# Editing a minibinder against a RelE/ParE family toxin

The target is a RelE/ParE family toxin of a type II toxin-antitoxin system from Atopobiaceae. Its site comprises two helices, the loops following them and a little strand surface.

Target sequence: MTALNRENTSRELMHSLALSTRGWQPMAKMLYALTFLEDAETIYSPRVRKHLESVLSMLETFPESGTLVSSEYLKSRYGGEVRRCDVAPFYIVYTYERSTDTVRIRGLVPQRSTH

Starting binder, 94 residues: MNPSLKERVEAALKRADIMEEILDSIAKEVPSSKIEEIRKEFKKYVRNMKFLVSHGFSEEGLKQIVETQDRYINNFVERTLEVLEEEEEKKKKK

All structures and binding outcomes here were predicted, not measured. Edited residues always belong to the binder, and the partners they contact to the target.

## 1. N48L and L81Y

N48 hydrogen-bonded to target S57 and T61, while L81 lay against R11 and H15. The design scored far below the start, with no reliable pose. Leucine cannot make those hydrogen bonds and tyrosine adds bulk, so either edit could have been responsible.

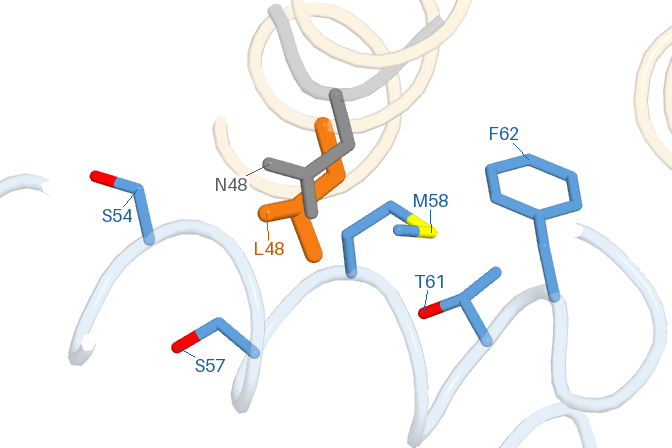
N48L by target S57, M58 and T61, with the old side chain gray, the new one orange and target residues blue. Dashes in these pictures mark polar contacts in a single prediction; the discussion ignores those that don't recur across predictions.

## 2. F51M and Q64M

F51 covered target H51, S54, V55 and M58; Q64 hydrogen-bonded to the backbone of E64 and S65. Predicted affinity decreased sharply, and the binder could not be placed convincingly. Methionine probably replaced the broad ring, the amide or both poorly.

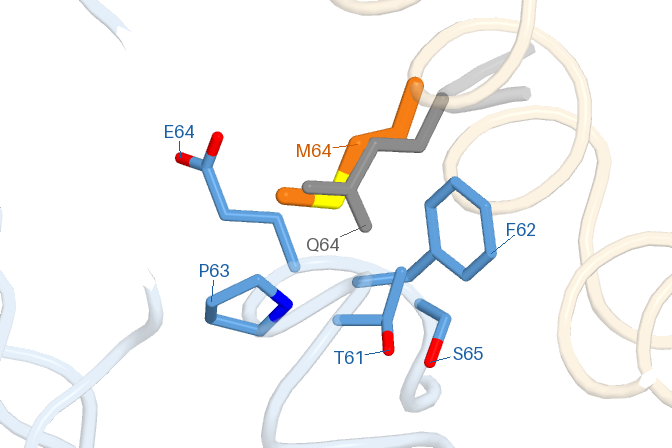
Q64M beside the target loop from T61 to S65.

## 3. Y45R, L52H and Y72E

Y45 and L52 both touched target F62, and Y72 met P26 and T61. This design also fell far below the start in score. No trustworthy complex emerged, plausibly because polar groups had replaced much of the hydrophobic face.

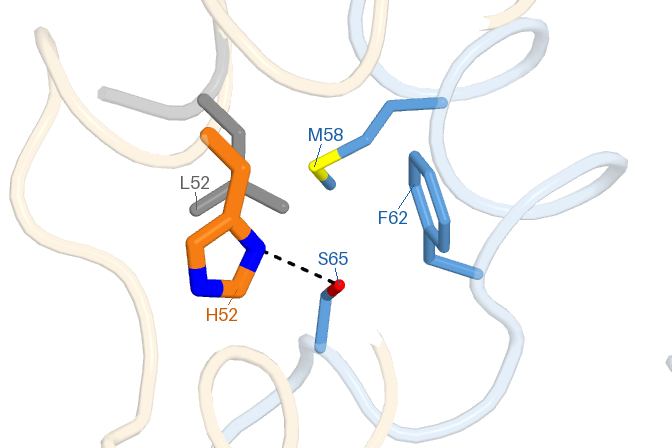
L52H with target M58, F62 and S65.

## 4. N74Q and N75Y

In helix 3, N74 rested on target A18 and N75 on W24. Predicted affinity increased, making this the current lead. Q74 only grazed S20 and T21, whereas Y75 reached both W24 and P26. An aromatic ring suits tryptophan and proline, although the edits were not tested separately.

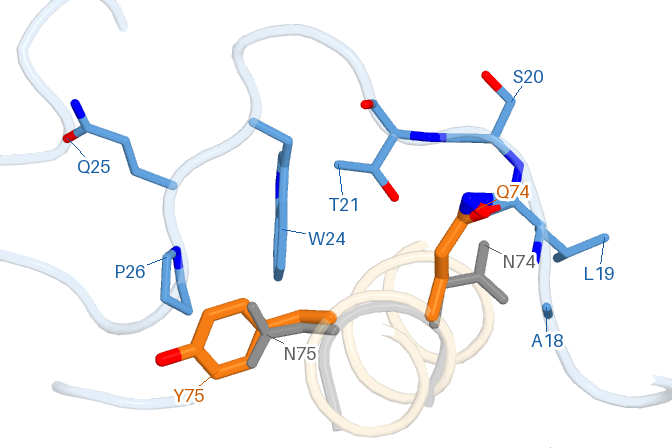
N74Q and N75Y along the target loop containing A18, W24 and P26.

## 5. F51T, E60Q and Y72T

F51 lay along the target helix bearing M58, binder E60 brushed target E64, and Y72 contacted W24, P26 and T61. The design scored below the current lead. Q60 settled against E64, but T51 kept only M58 and T72 only W24. Threonine was probably too small to replace the rings.

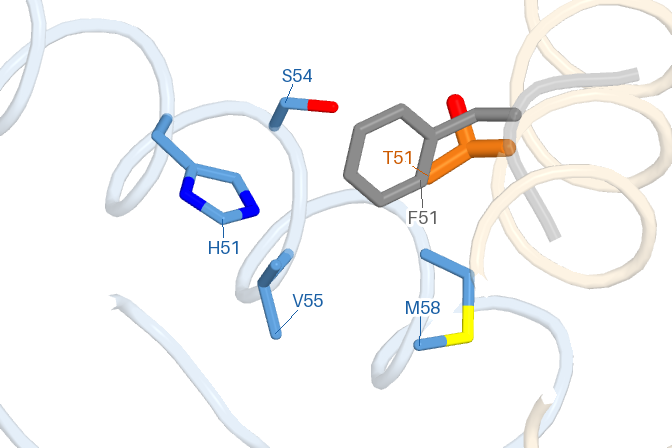
F51T facing target H51, S54, V55 and M58.

## 6. S25D, M49V and F57G

S25 had no persistent partner, M49 touched target F62, and F57 leaned on M58 and C85. Predicted affinity decreased. D25 remained unengaged and V49 retained F62, but G57 held nothing steadily, making the missing ring the likeliest cause.

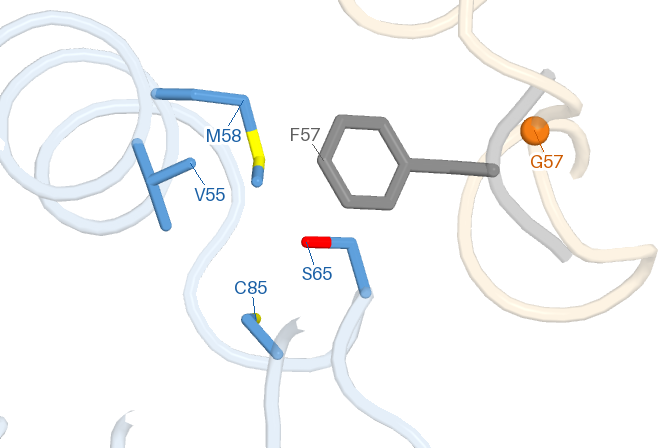
F57G near target M58 and C85.

## 7. I65M, R71K and Y72F

I65 contacted target F62 and R71 contacted W24; Y72 lay on W24, P26 and T61, hydrogen-bonding to the T61 backbone. Scoring above the current lead, this design replaced it. M65 and K71 kept the same partners, while F72 gave up the hydrogen bond and added M27. The ring apparently mattered more than its hydroxyl, though any of the edits may have supplied the gain.

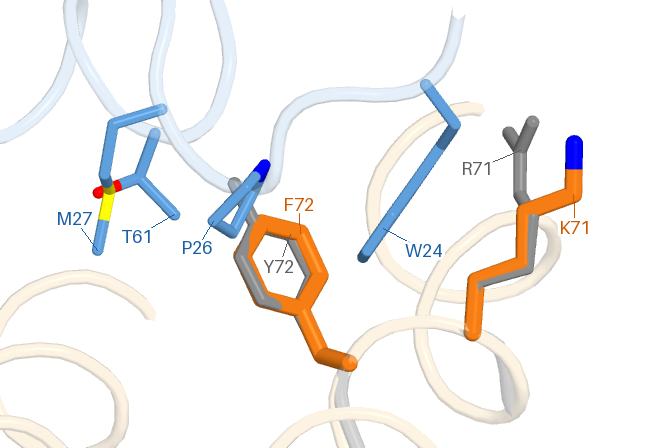
Y72F and R71K by target W24, P26, M27 and T61, with the old binder laid onto the new pose.

## 8. Y45F and E60R

Y45 sat against target T61 and F62, and binder E60 now formed a salt bridge with R83. Predicted affinity decreased steeply. F45 preserved its contacts, but R60 found no stable partner and the pose shifted. Reversing the charge near R83 was the more likely culprit.

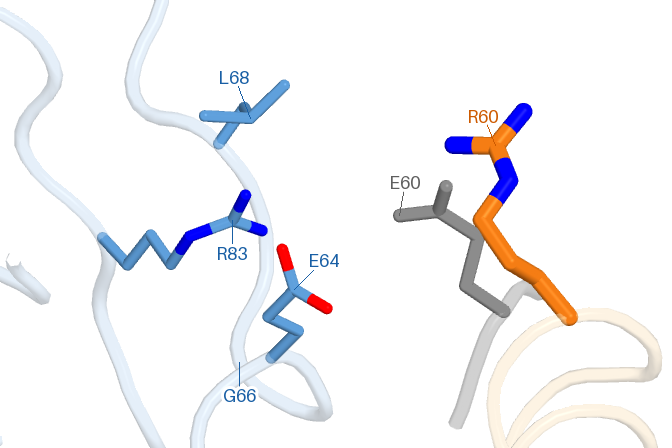
E60R near target E64 and R83.

## 9. V77A and L81V

Neither V77 nor L81 touched the target consistently in the current lead. Predicted affinity increased, and both edits were carried forward. A77 nestled against target M14, L17 and A18, and V81 against M14, H15 and A18. Binder helix 1 also gained contacts with S10 and E7. Smaller side chains may have let the helices approach more closely.

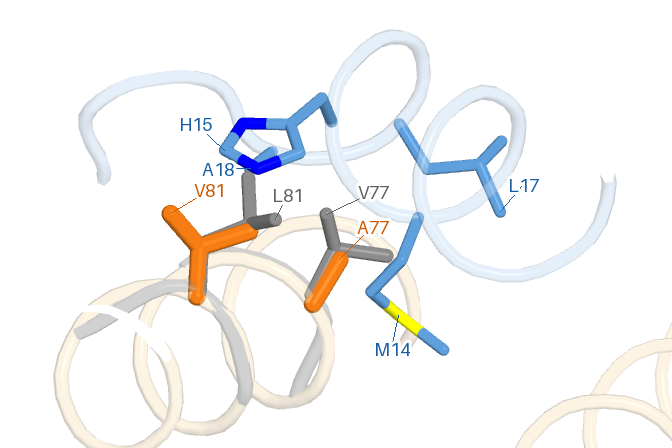
V77A and L81V against target M14, H15, L17 and A18, with the old binder laid onto the new pose.

## 10. K44E, Y75H and A77I

K44 formed a salt bridge with target E60, Y75 covered W24 and P26, and A77 fitted against M14, L17 and A18. The score was far below the current lead's. H75 kept its partners, E44 traded the salt bridge for a hydrogen bond to S57, and I77 lost steady contact. Charge repulsion and crowding could both have contributed.

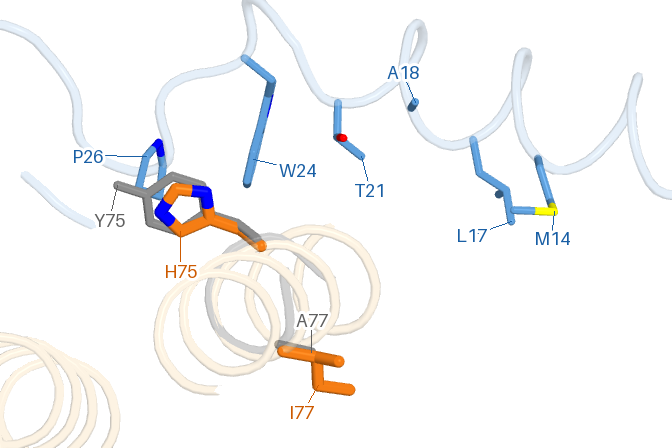
A77I and Y75H with target M14, L17, A18, W24 and P26.

## 11. L52M, M65L and A77L

L52 touched target M58 and F62, M65 touched F62, and A77 sat by M14, L17 and A18. This design scored below the current lead. M52 added S65 and L65 retained F62, but L77 disengaged and binder helix 1 lost contacts. As with isoleucine, position 77 seemed short of room.

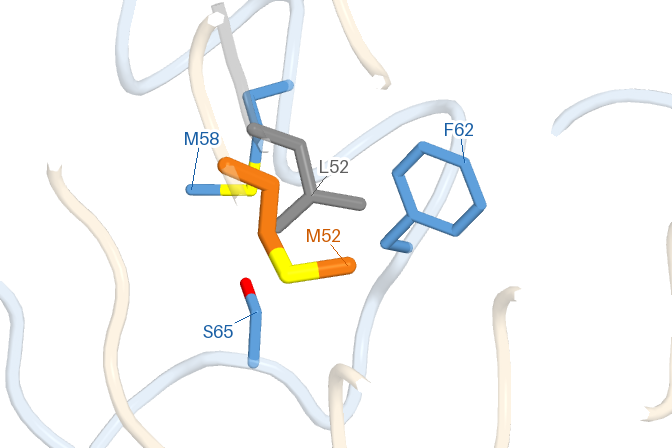
L52M alongside target M58, F62 and S65.

## 12. E21A and L84M

E21 had no regular partner, and L84 rested on target R11. Predicted affinity was essentially unchanged, so the current lead stayed. A21 remained unengaged and M84 still met R11, suggesting that these peripheral positions were tolerant.

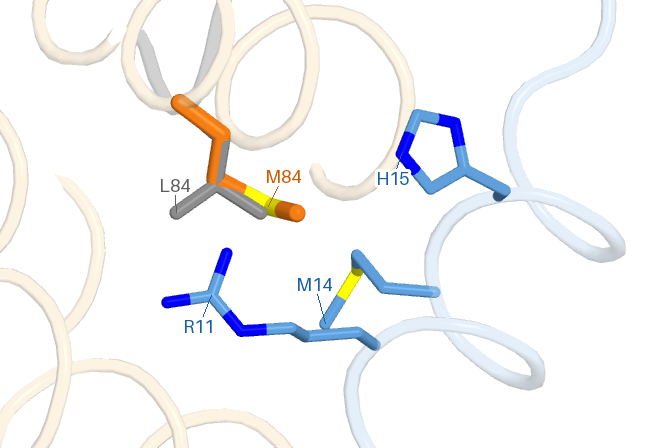
L84M near target R11, M14 and H15.

## 13. I22A and I26L

Both isoleucines contacted target S10 and M14, with I22 also reaching L13. The design scored about level with the current lead and was not adopted. A22 only skimmed those partners and L26 kept just S10, so this helix 1 packing seemingly contributed little.

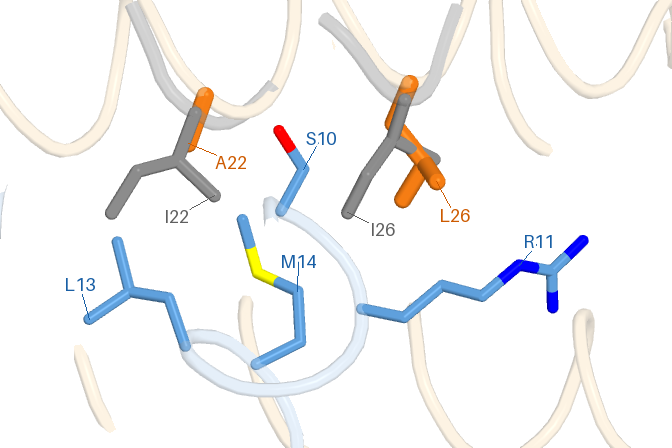
I22A and I26L opposite target S10, L13 and M14.

## 14. I26L and G61E

I26 lay on target S10 and M14, while G61 lightly touched E64 and S65. Predicted affinity decreased greatly, with no dependable pose. Since I26L had been tolerated alongside I22A, suspicion fell on G61E, which added bulk and negative charge near target E64.

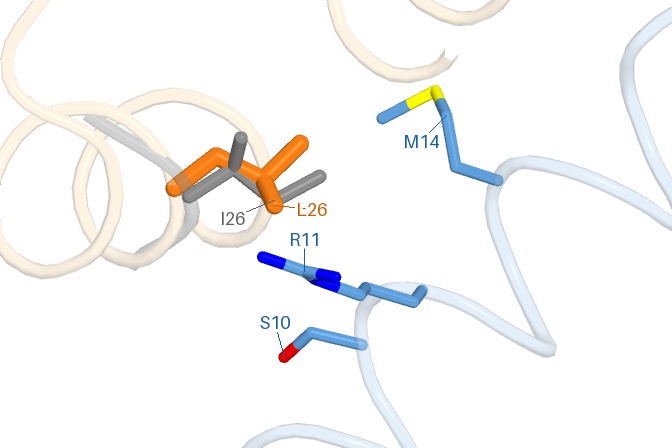
I26L by target S10, R11 and M14, with the variant laid onto the earlier design's pose.

## 15. S25Y, I26L and G61Y

S25 hydrogen-bonded to target S10, I26 met S10 and M14, and G61 sat beside E64 and S65. The design scored far below the current lead. Y25 and L26 touched only S10, the tyrosine faintly. Y61 made hydrogen bonds to R83 and the E64 backbone, yet binder Y45, L52 and F57 lost contacts with F62, M58 and C85, respectively. Bulk at 61 may have pried the hydrophobic patch apart.

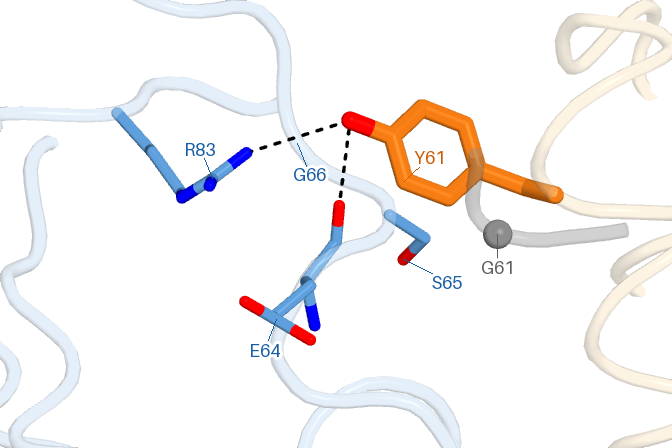
G61Y among target E64, S65, G66 and R83.

## 16. F72Q and Q74L

F72 spanned target W24, P26, M27 and T61, and Q74 touched L19. Predicted affinity decreased. L74 kept L19, while Q72 hydrogen-bonded to the P26 backbone but lost M27 and T61. The new bond probably could not compensate for the ring.

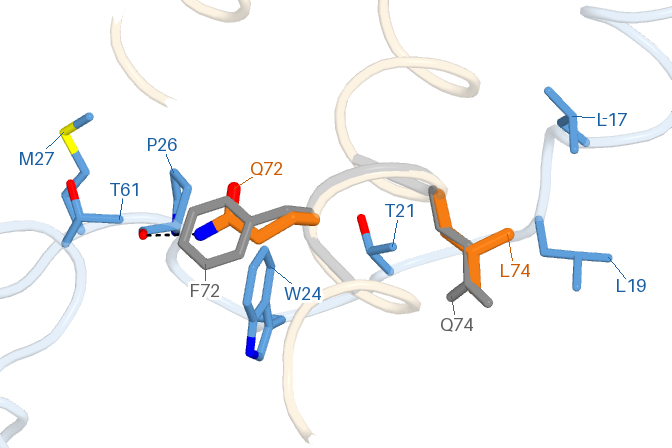
F72Q and Q74L with target L19, W24, P26, M27 and T61.

## 17. S25E, K71S and V81I

S25 hydrogen-bonded to target S10, K71 lay along W24, and V81 contacted M14, H15 and A18. The result scored below the current lead. E25 gained a salt bridge with R6, but S71 scarcely reached W24 and I81 lost A18. Binder F72 and E78 also lost contacts, so looser packing along helix 3 may explain the decline.

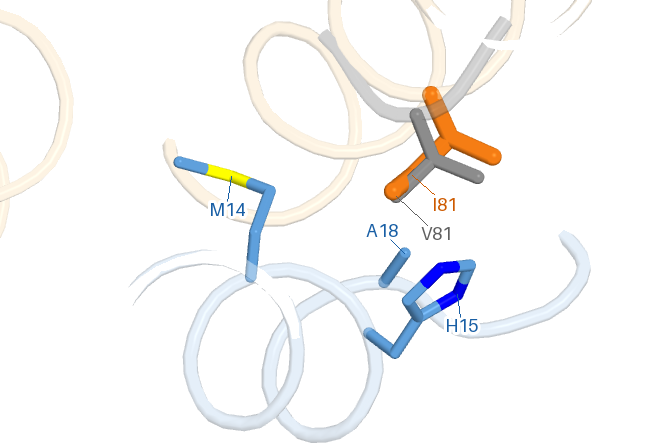
V81I facing target M14, H15 and A18.

## What this target wants from a binder

Design 9 was the best overall and scored far above the start, with a confidently modelled interface. It carried I65M, R71K, Y72F, N74Q, N75Y, V77A and L81V.

Final sequence: MNPSLKERVEAALKRADIMEEILDSIAKEVPSSKIEEIRKEFKKYVRNMKFLVSHGFSEEGLKQMVETQDKFIQYFAERTVEVLEEEEEKKKKK

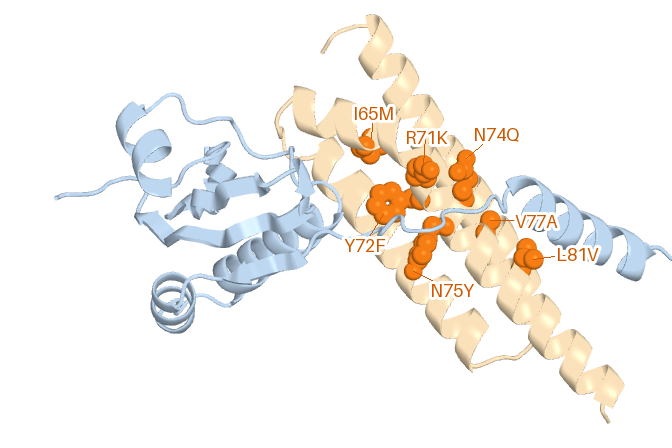
The final complex, with the target pale blue, the binder pale orange and side chains that differ from the start as orange spheres.

Because edits came in groups, individual preferences remain inferences. The predictions favor hydrophobic cover over target M58 and F62, supplied by binder Y45, M49, F51, L52, F57 and M65, and aromatic rings at binder 72 and 75 against target W24 and P26. They favor small side chains facing target M14 and A18: alanine at 77 and valine at 81.

The favored polar anchors are binder N48 and Q64 for hydrogen bonds, binder K44 opposite target E60, and binder E60 opposite target R83. Binder positions 21, 22, 26 and 84 appear more forgiving. The predictions argue against reversing those charges, replacing the central rings with small or polar residues, enlarging 77 or 81, or putting a large side chain in place of binder G61.